Antibody recognition of a DUF424 family protein

The antibody Fv described here covers a largely hydrophobic surface on a DUF424 family protein from a Candidatus Aenigmatarchaeota archaeon. Strands supply aliphatic side chains and exposed backbone, a helix adds aromatic rings, and loops contribute polar and charged residues.

Target sequence: MHVTEFCYQTYEIQGETVLAICDADIAGRAFRQDDIVLDAKRSFYCSKECGPIKAKRLFEQATIINATGVRAVALLVEQGLADKERVLVVEGVPHAQMVKLE

Starting antibody: VH: EVQLVESGPALVKPTQTLTLTCSFSGFFNPFGEINISWIRQPPGKALEWLALIYDQIPVLYITYSSSLKTRLTISKDTSKSQVVLTMTNMDPVDTATYYCARDISIGWIYSNTLALWGRGTLVTVSS VL: QPVLTQPPSASGTPGQRVTISCSGSSSNMGGYYVSWYQQVPGTAPKLLIYGNNKRHSGVPDRFSGSKSATSASLAISGLQSEDEADYYCAADDDKKRRSMVFGGGTKLTVL

Predicted starting complex, target first:
């Protein structure tokens, strides 16, 4: 039985479509390096699950993307939606945000 | 429409703990996101950075001025769009105008970018 | 303490170009971004320049910034009387990205 690669949640808030997406295998875990904490809360990231094909469709629909995990961030970078220089890494776990202009 | 307002006592006695509140509004922060620094300026002197709280889910990062680290605590009030700074063991040399400011260092690209400042609040420590 | 060094004062006449320097070390400037703030006496500071050379929204294009390895400059061309203010540079105070230091400030007088 395959576990899907990502969990996600979509928010329609204040005129924005926010996609929260996280690698399923790190959801609910917290990571710490130096004074930085990265807390991949299930309540923020995990309402539904998807694979990479649906994730790409969700990227197209979102105006803001909040992505955490090696696979989620790599997919965002692959789609040209995140800049490698904007990726924060905490205890080996990457995090990136994207805001669509206009 | 976007505002930062500092509040706290105008006068404290030596050795007391100072508590300052930064109230903010008009930001897009639907998940309680905060990126606020505190800065002070003694009368006629230079600006001095004190502390930062960067709380943008899933990331939390808090840092302090190295020289004042043992005296400072910064936190947010999750219910009120407020950031609180406490500074222990106040001394007359701590007399200054205290500012809060919003840092726009989104995505870690442009650190130390204080784009919006409150008007400041003067705190006098009696001698 | 770590120091960004600015001249304590600068002056110019209307229409001239004035440059304000900010000198640091490789620990607080090498590989880090510099920002610049204007403070009219009695008011809060305002952001002018971030990311070494990027103007904040609403800042006239006669303000410009530049940076080398251990120093930065703010240039004001076409100097105007309302430019009379204190000017501060800021950068990280070591290799930590969010631990700031301000320069000592430069009082600009417009003659």
């Amino acid at each position: 039985m395959h576990v899907t690669e990502f969990c996600y949640q979509t928010y329609e808030i204040q005129g924005e479509t926010v996609l929260a997406i996280c690698d399923a295998d790190i959801a609910g875990r917290a990571f710490r390096q130096d004074d930085i904490v990265l807390d991949a809360k299930r309540s923020f990231y995990c309402s539904k699950e998807c694979g990479p094909i649906k994730a790409k469709r969700l990227f197209e629909q979102a105006t803001i993307i909040n992505a955490t995990g090696v696979r989620a961030v790599a997919l965002l970078v692959e789609q040209g939606l995140a800049d490698k220089e904007r990726v924060l890494v905490v205890e080996g776990v990457p995090h990136a945000q994207m805001v669509k202009l206009e | 429409e976007v505002q930062l307002v500092e509040s706290g006592p105008a006068l404290v006695k030596p050795t007391q703990t100072l508590t300052l509140t930064c109230s903010f509004s008009g930001f897009f922060n639907p998940f309680g996101e905060i990126n606020i620094s505190w800065i002070r300026q003694p009368p006629g002197k230079a600006l001095e950075w004190l502390a930062l709280i960067y709380d943008q889910i899933p990331v939390l990062y808090i840092t302090y001025s190295s020289s004042l680290k043992t005296r400072l605590t910064i936190s947010k009030d999750t219910s009120k769009s407020q950031v609180v700074l406490t500074m222990t063991n106040m001394d007359p040399v701590d007399t200054a105008t205290y500012y809060c400011a919003r840092d726009i260092s989104i995505g870690w690209i442009y650190s130390n970018t204080l784009a919006l400042w409150g008007r400041g609040t003067l705190v006098t420590v009696s001698s | 303490q770590p120091v960004l060094t600015q001249p304590p004062s600068a002056s110019g006449t209307p229409g001239q170009r004035v440059t304000i320097s900010c000198s640091g070390s490789s620990s607080n400037m090498g590989g880090y971004y510099v920002s610049w703030y204007q403070q009219v006496p009695g008011t809060a500071p305002k952001l002018l320049i971030y990311g070494n050379n990027k103007r904040h929204s609403g800042v006239p294009d006669r303000f410009s910034g530049s940076k080398s390895a251990t120093s930065a400059s703010l240039a004001i061309s076409g100097l105007q009387s309302e430019d009379e203010a204190d000017y501060y540079c800021a950068a990280d105070d070591d290799k930590k990205r969010r631990s700031m230091v301000f320069g000592g400030g430069t009082k600009l007088t417009v003659l």

All structures and binding effects here are computed, not measured. HC and LC mark the antibody's heavy and light chains, each numbered sequentially; residues without a chain label belong to the target. Each step modifies the working design, the best so far, and its replacements are discarded unless noted.

1. HC N29D, HC I57P and HC V59I come first. The asparagine grazes Q14, the isoleucine meets F44 and hydrogen-bonds through its backbone to N66, and the valine touches L88 and H95. Our model suggests that the set scarcely affects recognition. Proline preserves the isoleucine's interactions and HC I59 adds I36 and L38, but the antibody shifts away from E16, I64 and R86, perhaps cancelling any gain.

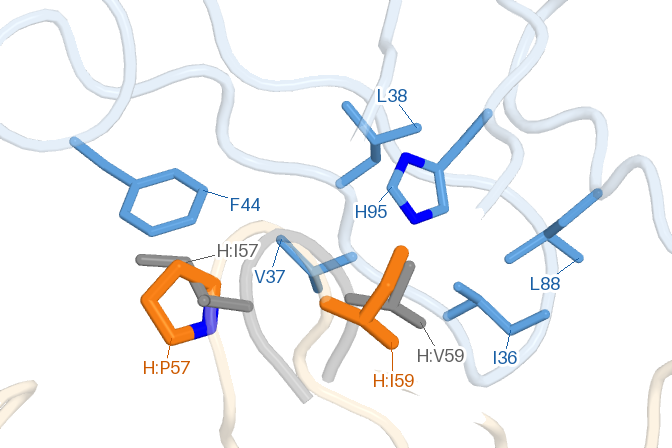
HC V59I and HC I57P near target I36, L38 and F44, with old side chains gray, new ones orange and target residues blue. Only one of the repeated predictions is pictured each time, with dashes for its possible hydrogen bonds; some don't hold up in repeat predictions, and the text doesn't count them.

2. HC F31V, HC V59I and HC L60V replace, respectively, a ring against Y11, I13, V18 and F44, the valine beside L88 and H95, and a backbone partner of V37. Basically, they push predicted binding downward. The backbone bond survives, but HC V31 misses V18, and the shifted pose strips HC F28 of its contacts. New contacts with L38, R86 and L101 apparently do not compensate.

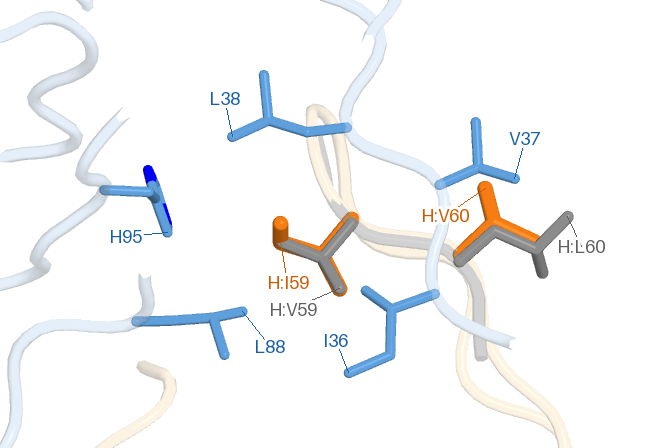
HC V59I and HC L60V beside target V37, L38, L88 and H95.

3. HC L60N and HC Y61N alter that backbone partner of V37 and a tyrosine lying against D35 and I36. Against the working design, the variant loses on predicted affinity. The V37 bond and I36 contact persist, but the pose moves and contacts with D35, E16 and I64 disappear. Small polar amides probably cover this hydrophobic strand poorly.

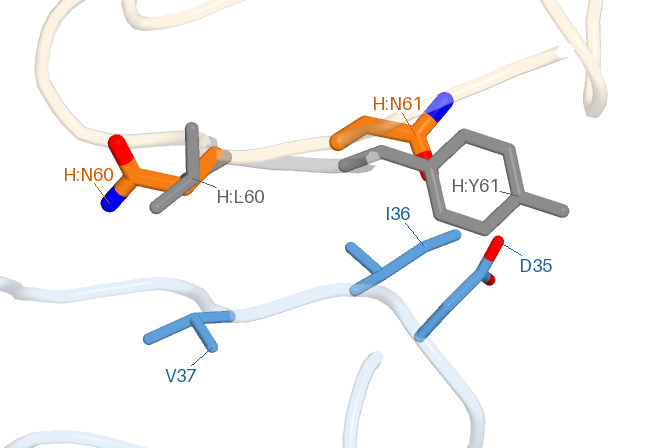
HC L60N and HC Y61N with target D35, I36 and V37.

4. HC F28Y adds a hydroxyl to a ring touching Q14, E16 and I64; HC P58K replaces a proline nestled among L38, Y45 and H95 and backbone-paired with D39. In their presence, modelled binding appears greatly diminished. No reliable pose emerges, so new contacts are unknown. A flexible, charged lysine plausibly suits the proline's niche badly, although its effect is not isolated.

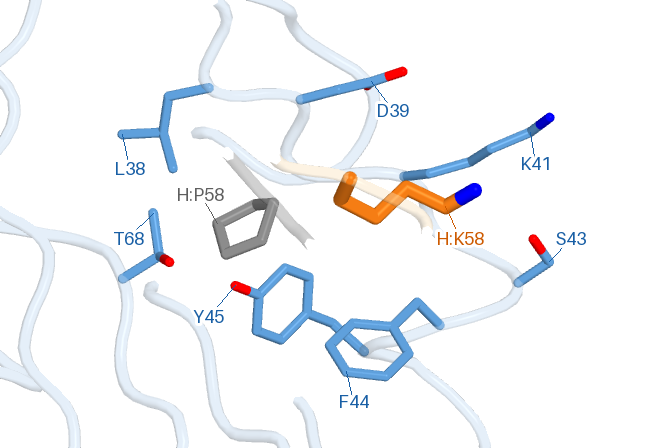
HC P58K with target L38, D39, F44 and Y45.

5. HC F28S removes the ring beside Q14, E16 and I64, HC I57P alters the partner of F44 and N66, and LC Y33D changes a residue without lasting target contact. Our model suggests that they enhance recognition, and all enter the working design. Serine only brushes Q14, proline keeps the earlier interactions, aspartate makes no stable contact, and HC I106 gains V99. These contacts do not clearly explain the improvement.

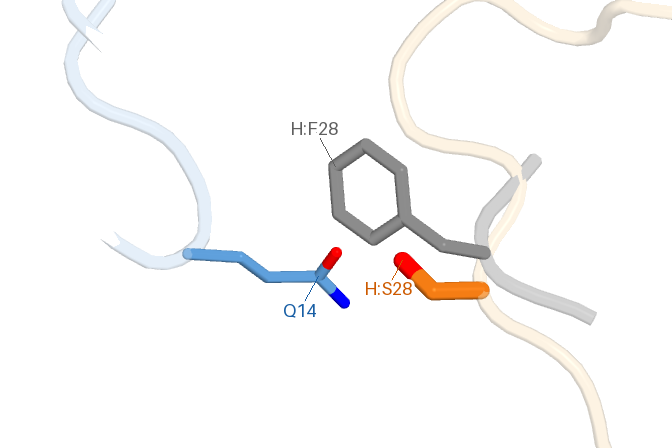
HC F28S near target Q14, with the old binder laid onto the new pose.

6. HC F31H changes the ring now against Y11, I13 and F44, while HC Y54S changes a tyrosine with no regular target partner. The pair pushes predicted binding downward. Histidine retains Y11 and F44 but not I13, and HC Y61 leaves D35. Thinner packing may contribute, as may losing the tyrosine's support within the antibody.

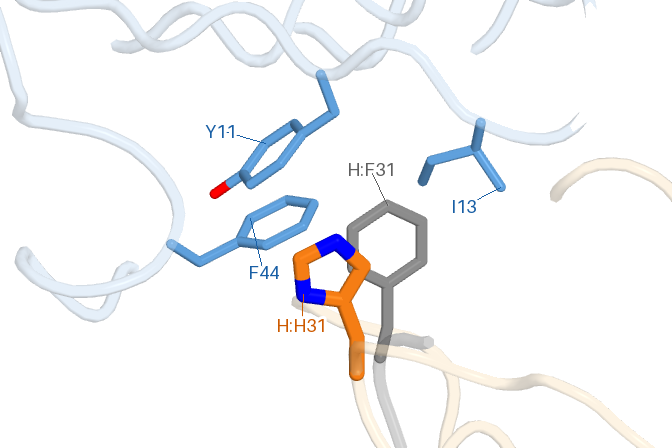
HC F31H among target Y11, I13 and F44.

7. HC I109S shortens a side chain resting on R86, and HC A115G trims one without steady target contact. The variant wins on predicted affinity and becomes the working design. Serine still meets R86 and adds a hydrogen bond to its backbone, although HC V59 loosens from L88. A small residue may fit this target loop better, and glycine could help the antibody loop adjust.

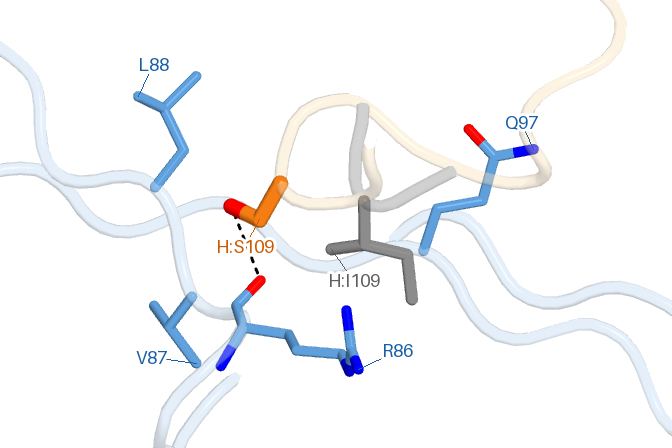
HC I109S beside target R86, V87, L88 and Q97.

8. HC P57Y replaces the proline on F44, and HC Y110L a tyrosine skimming R86. With both present, computed binding appears sharply diminished. HC Y57 keeps F44 and the N66 bond while adding K41, and leucine still skims R86. The contacts leave the loss unexplained; a bulky ring at HC 57 might strain its loop.

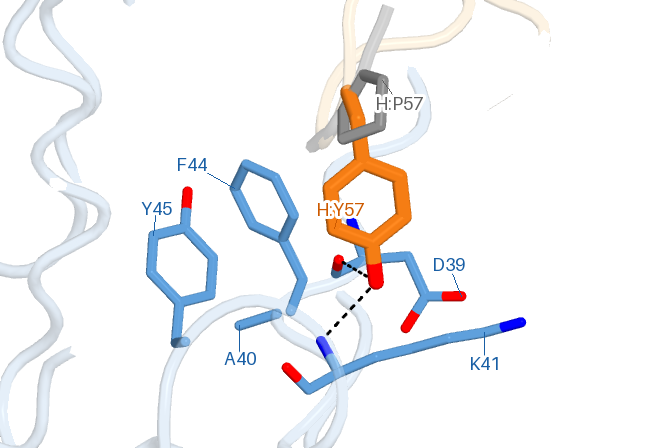
HC P57Y near target K41, F44 and Y45.

9. HC P57N replaces the same proline, and LC D33Q an aspartate now grazing R86. Our model suggests that recognition hardly changes. Asparagine maintains the F44 contact and N66 bond, and glutamine also grazes R86. Neither the proline ring nor this negative charge seems essential.

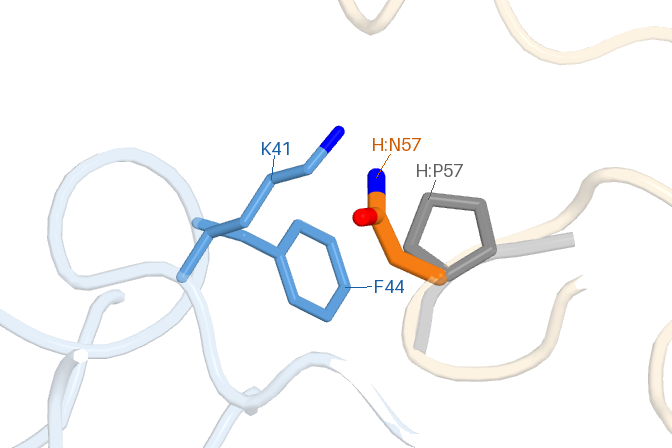
HC P57N beside target K41 and F44.

10. HC W108Y shrinks the ring covering I36 and L88, and LC K96T replaces a lysine salt-bridged to D35. Together they push expected binding downward. Tyrosine reaches the same aliphatic residues, but threonine abandons D35. The missing charge pair is a likely cause, though the smaller ring may share responsibility.

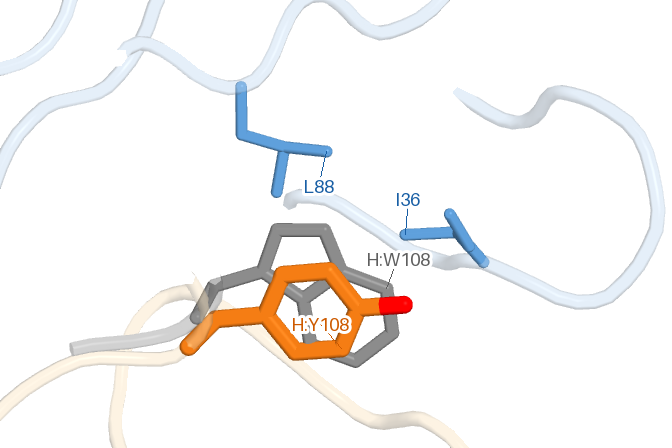
HC W108Y against target I36 and L88.

11. HC F31L, HC I106G and HC Y110W alter the ring against Y11, I13, V18 and F44, the isoleucine on V99, and the tyrosine near R86. Against the working design, this variant loses on modelled affinity. Leucine retains only V18, while glycine and tryptophan find no stable partners. The pose shifts, trading contacts at I36 and R86 for others at Q14, L88 and H95. Reduced hydrophobic coverage may explain the result.

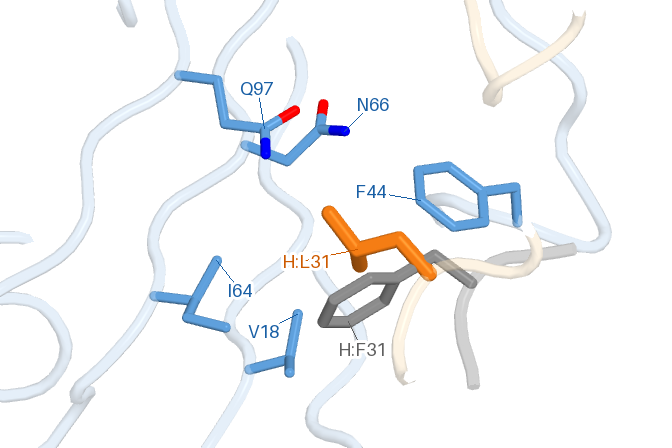
HC F31L near target V18 and F44, with the old binder laid onto the new pose.

12. HC F31Y adds a hydroxyl to that same ring, and LC K96R exchanges the lysine paired with D35. In their presence, predicted binding appears essentially unaffected. Arginine preserves the salt bridge, suggesting that either positive side chain serves. Tyrosine merely brushes F44, and why the lost packing is tolerated is unclear.

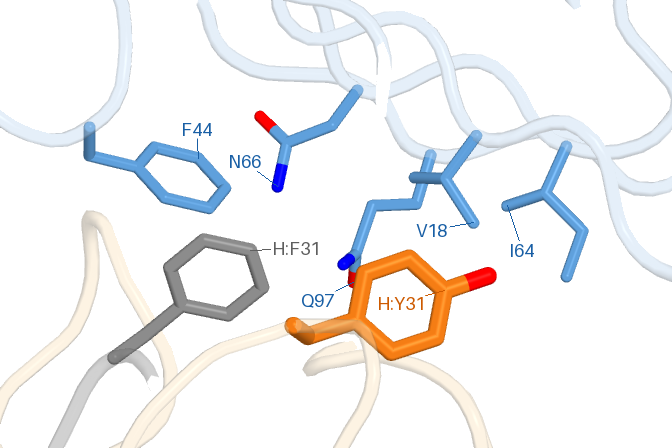
HC F31Y near target V18 and F44, with the old binder laid onto the new pose.

13. HC V59L enlarges a valine now loosely touching I36, V37, L38, L88 and H95; HC L60F changes the backbone partner of V37. Our model suggests little effect on recognition. Leucine settles against L38, L88 and H95, while phenylalanine keeps the backbone bond and leans on V37. These gains, with others at Q97 and M98, may be offset by packing lost at D35 and R86.

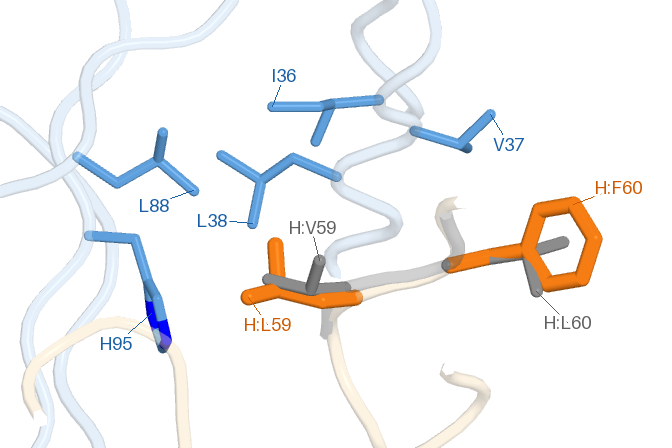
HC V59L and HC L60F with target V37, L38, L88 and H95.

14. HC F31N replaces the ring contacting Y11, I13, V18 and F44, and HC Y110W the tyrosine grazing R86. Basically, predicted binding moves neither way. Asparagine holds Y11 and F44, and tryptophan reaches V99, possibly compensating. An aromatic residue at HC 31 therefore seems dispensable in some combinations.

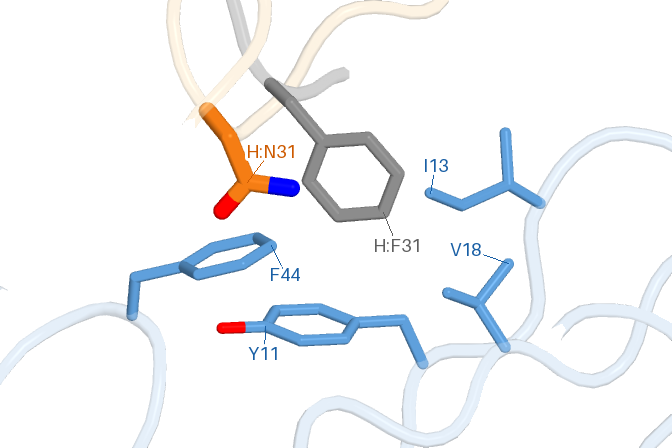
HC F31N among target Y11, I13, V18 and F44.

15. HC P58V, HC I106L and HC G107L replace the proline among L38, Y45 and H95, the isoleucine on V99, and a glycine brushing Q97. The variant roughly ties with the working design on predicted affinity. Valine keeps L38, Y45 and the D39 bond, exchanging H95 for packing against D39 and F44. HC L106 leaves V99, while HC L107 meets Q97. Another compact nonpolar residue apparently fits the proline's niche.

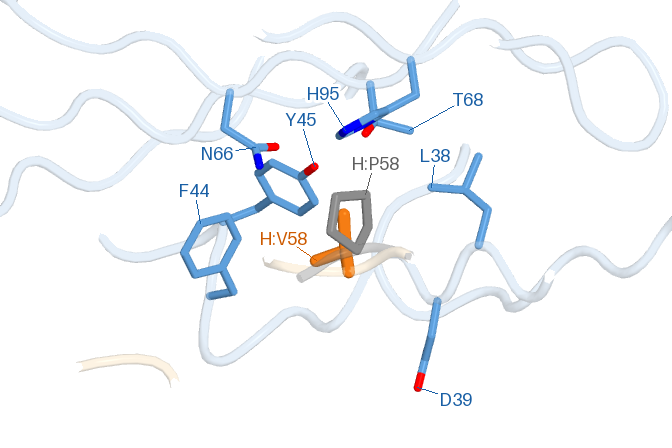
HC P58V with target L38, D39, F44, Y45 and H95.

16. HC S109A removes the hydroxyl from the serine bonded to the R86 backbone, and HC Y110E makes its neighbor, which skims R86, acidic. In their presence, modelled binding appears enhanced, and both are kept. Alanine rests against R86 and hydrogen-bonds to it through its own backbone. Glutamate touches R86 only lightly, so longer-range charge attraction is possible, but neither replacement can take sole credit.

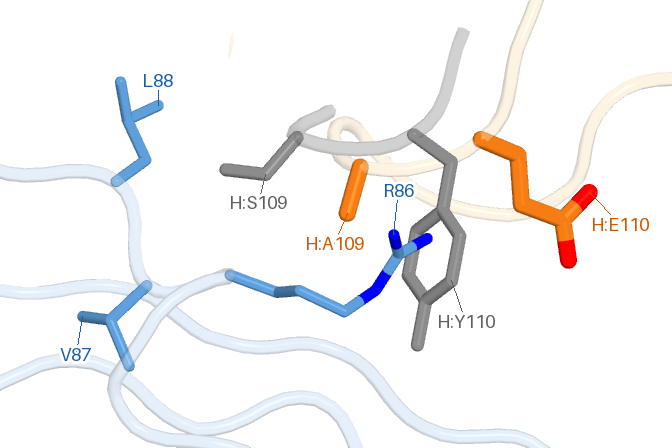
HC S109A and HC Y110E beside target R86, V87 and L88.

The best design carries HC F28S, HC I57P, HC I109A, HC Y110E, HC A115G and LC Y33D. It is predicted to bind far better than the start, with a confidently modelled interface.

Final antibody: VH: EVQLVESGPALVKPTQTLTLTCSFSGFSNPFGEINISWIRQPPGKALEWLALIYDQPPVLYITYSSSLKTRLTISKDTSKSQVVLTMTNMDPVDTATYYCARDISIGWAESNTLGLWGRGTLVTVSS VL: QPVLTQPPSASGTPGQRVTISCSGSSSNMGGYDVSWYQQVPGTAPKLLIYGNNKRHSGVPDRFSGSKSATSASLAISGLQSEDEADYYCAADDDKKRRSMVFGGGTKLTVL

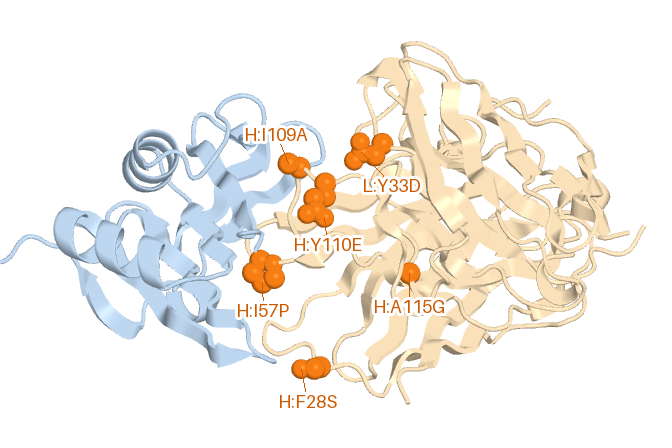
The final complex, with the target pale blue, the binder pale orange and side chains that differ from the start as orange spheres.

The predictions favor an interface built on the second HC hypervariable loop, where the backbones of HC 57, HC 58 and HC 60 hydrogen-bond to N66, D39 and V37. Its preferred side chains are a compact nonpolar one at HC 58, an aliphatic one at HC 59 and tyrosine at HC 61. Around this core, the models favor HC W108 over I36 and L88, a positive LC 96 opposite D35, and a small HC 109 with an acidic neighbor near R86. Phenylalanine at HC 31, against Y11, I13 and F44, is unsurpassed, although variants with tyrosine or asparagine keep pace.

Since every step combines replacements, the cautions are inferences. The predictions argue most against lysine at HC 58 and tyrosine at HC 57, and also against paired asparagines at HC 60 and HC 61 or removing the charge at LC 96. Extra hydrophobic contact at HC 59 and HC 60 brings no predicted advantage in the combinations tried.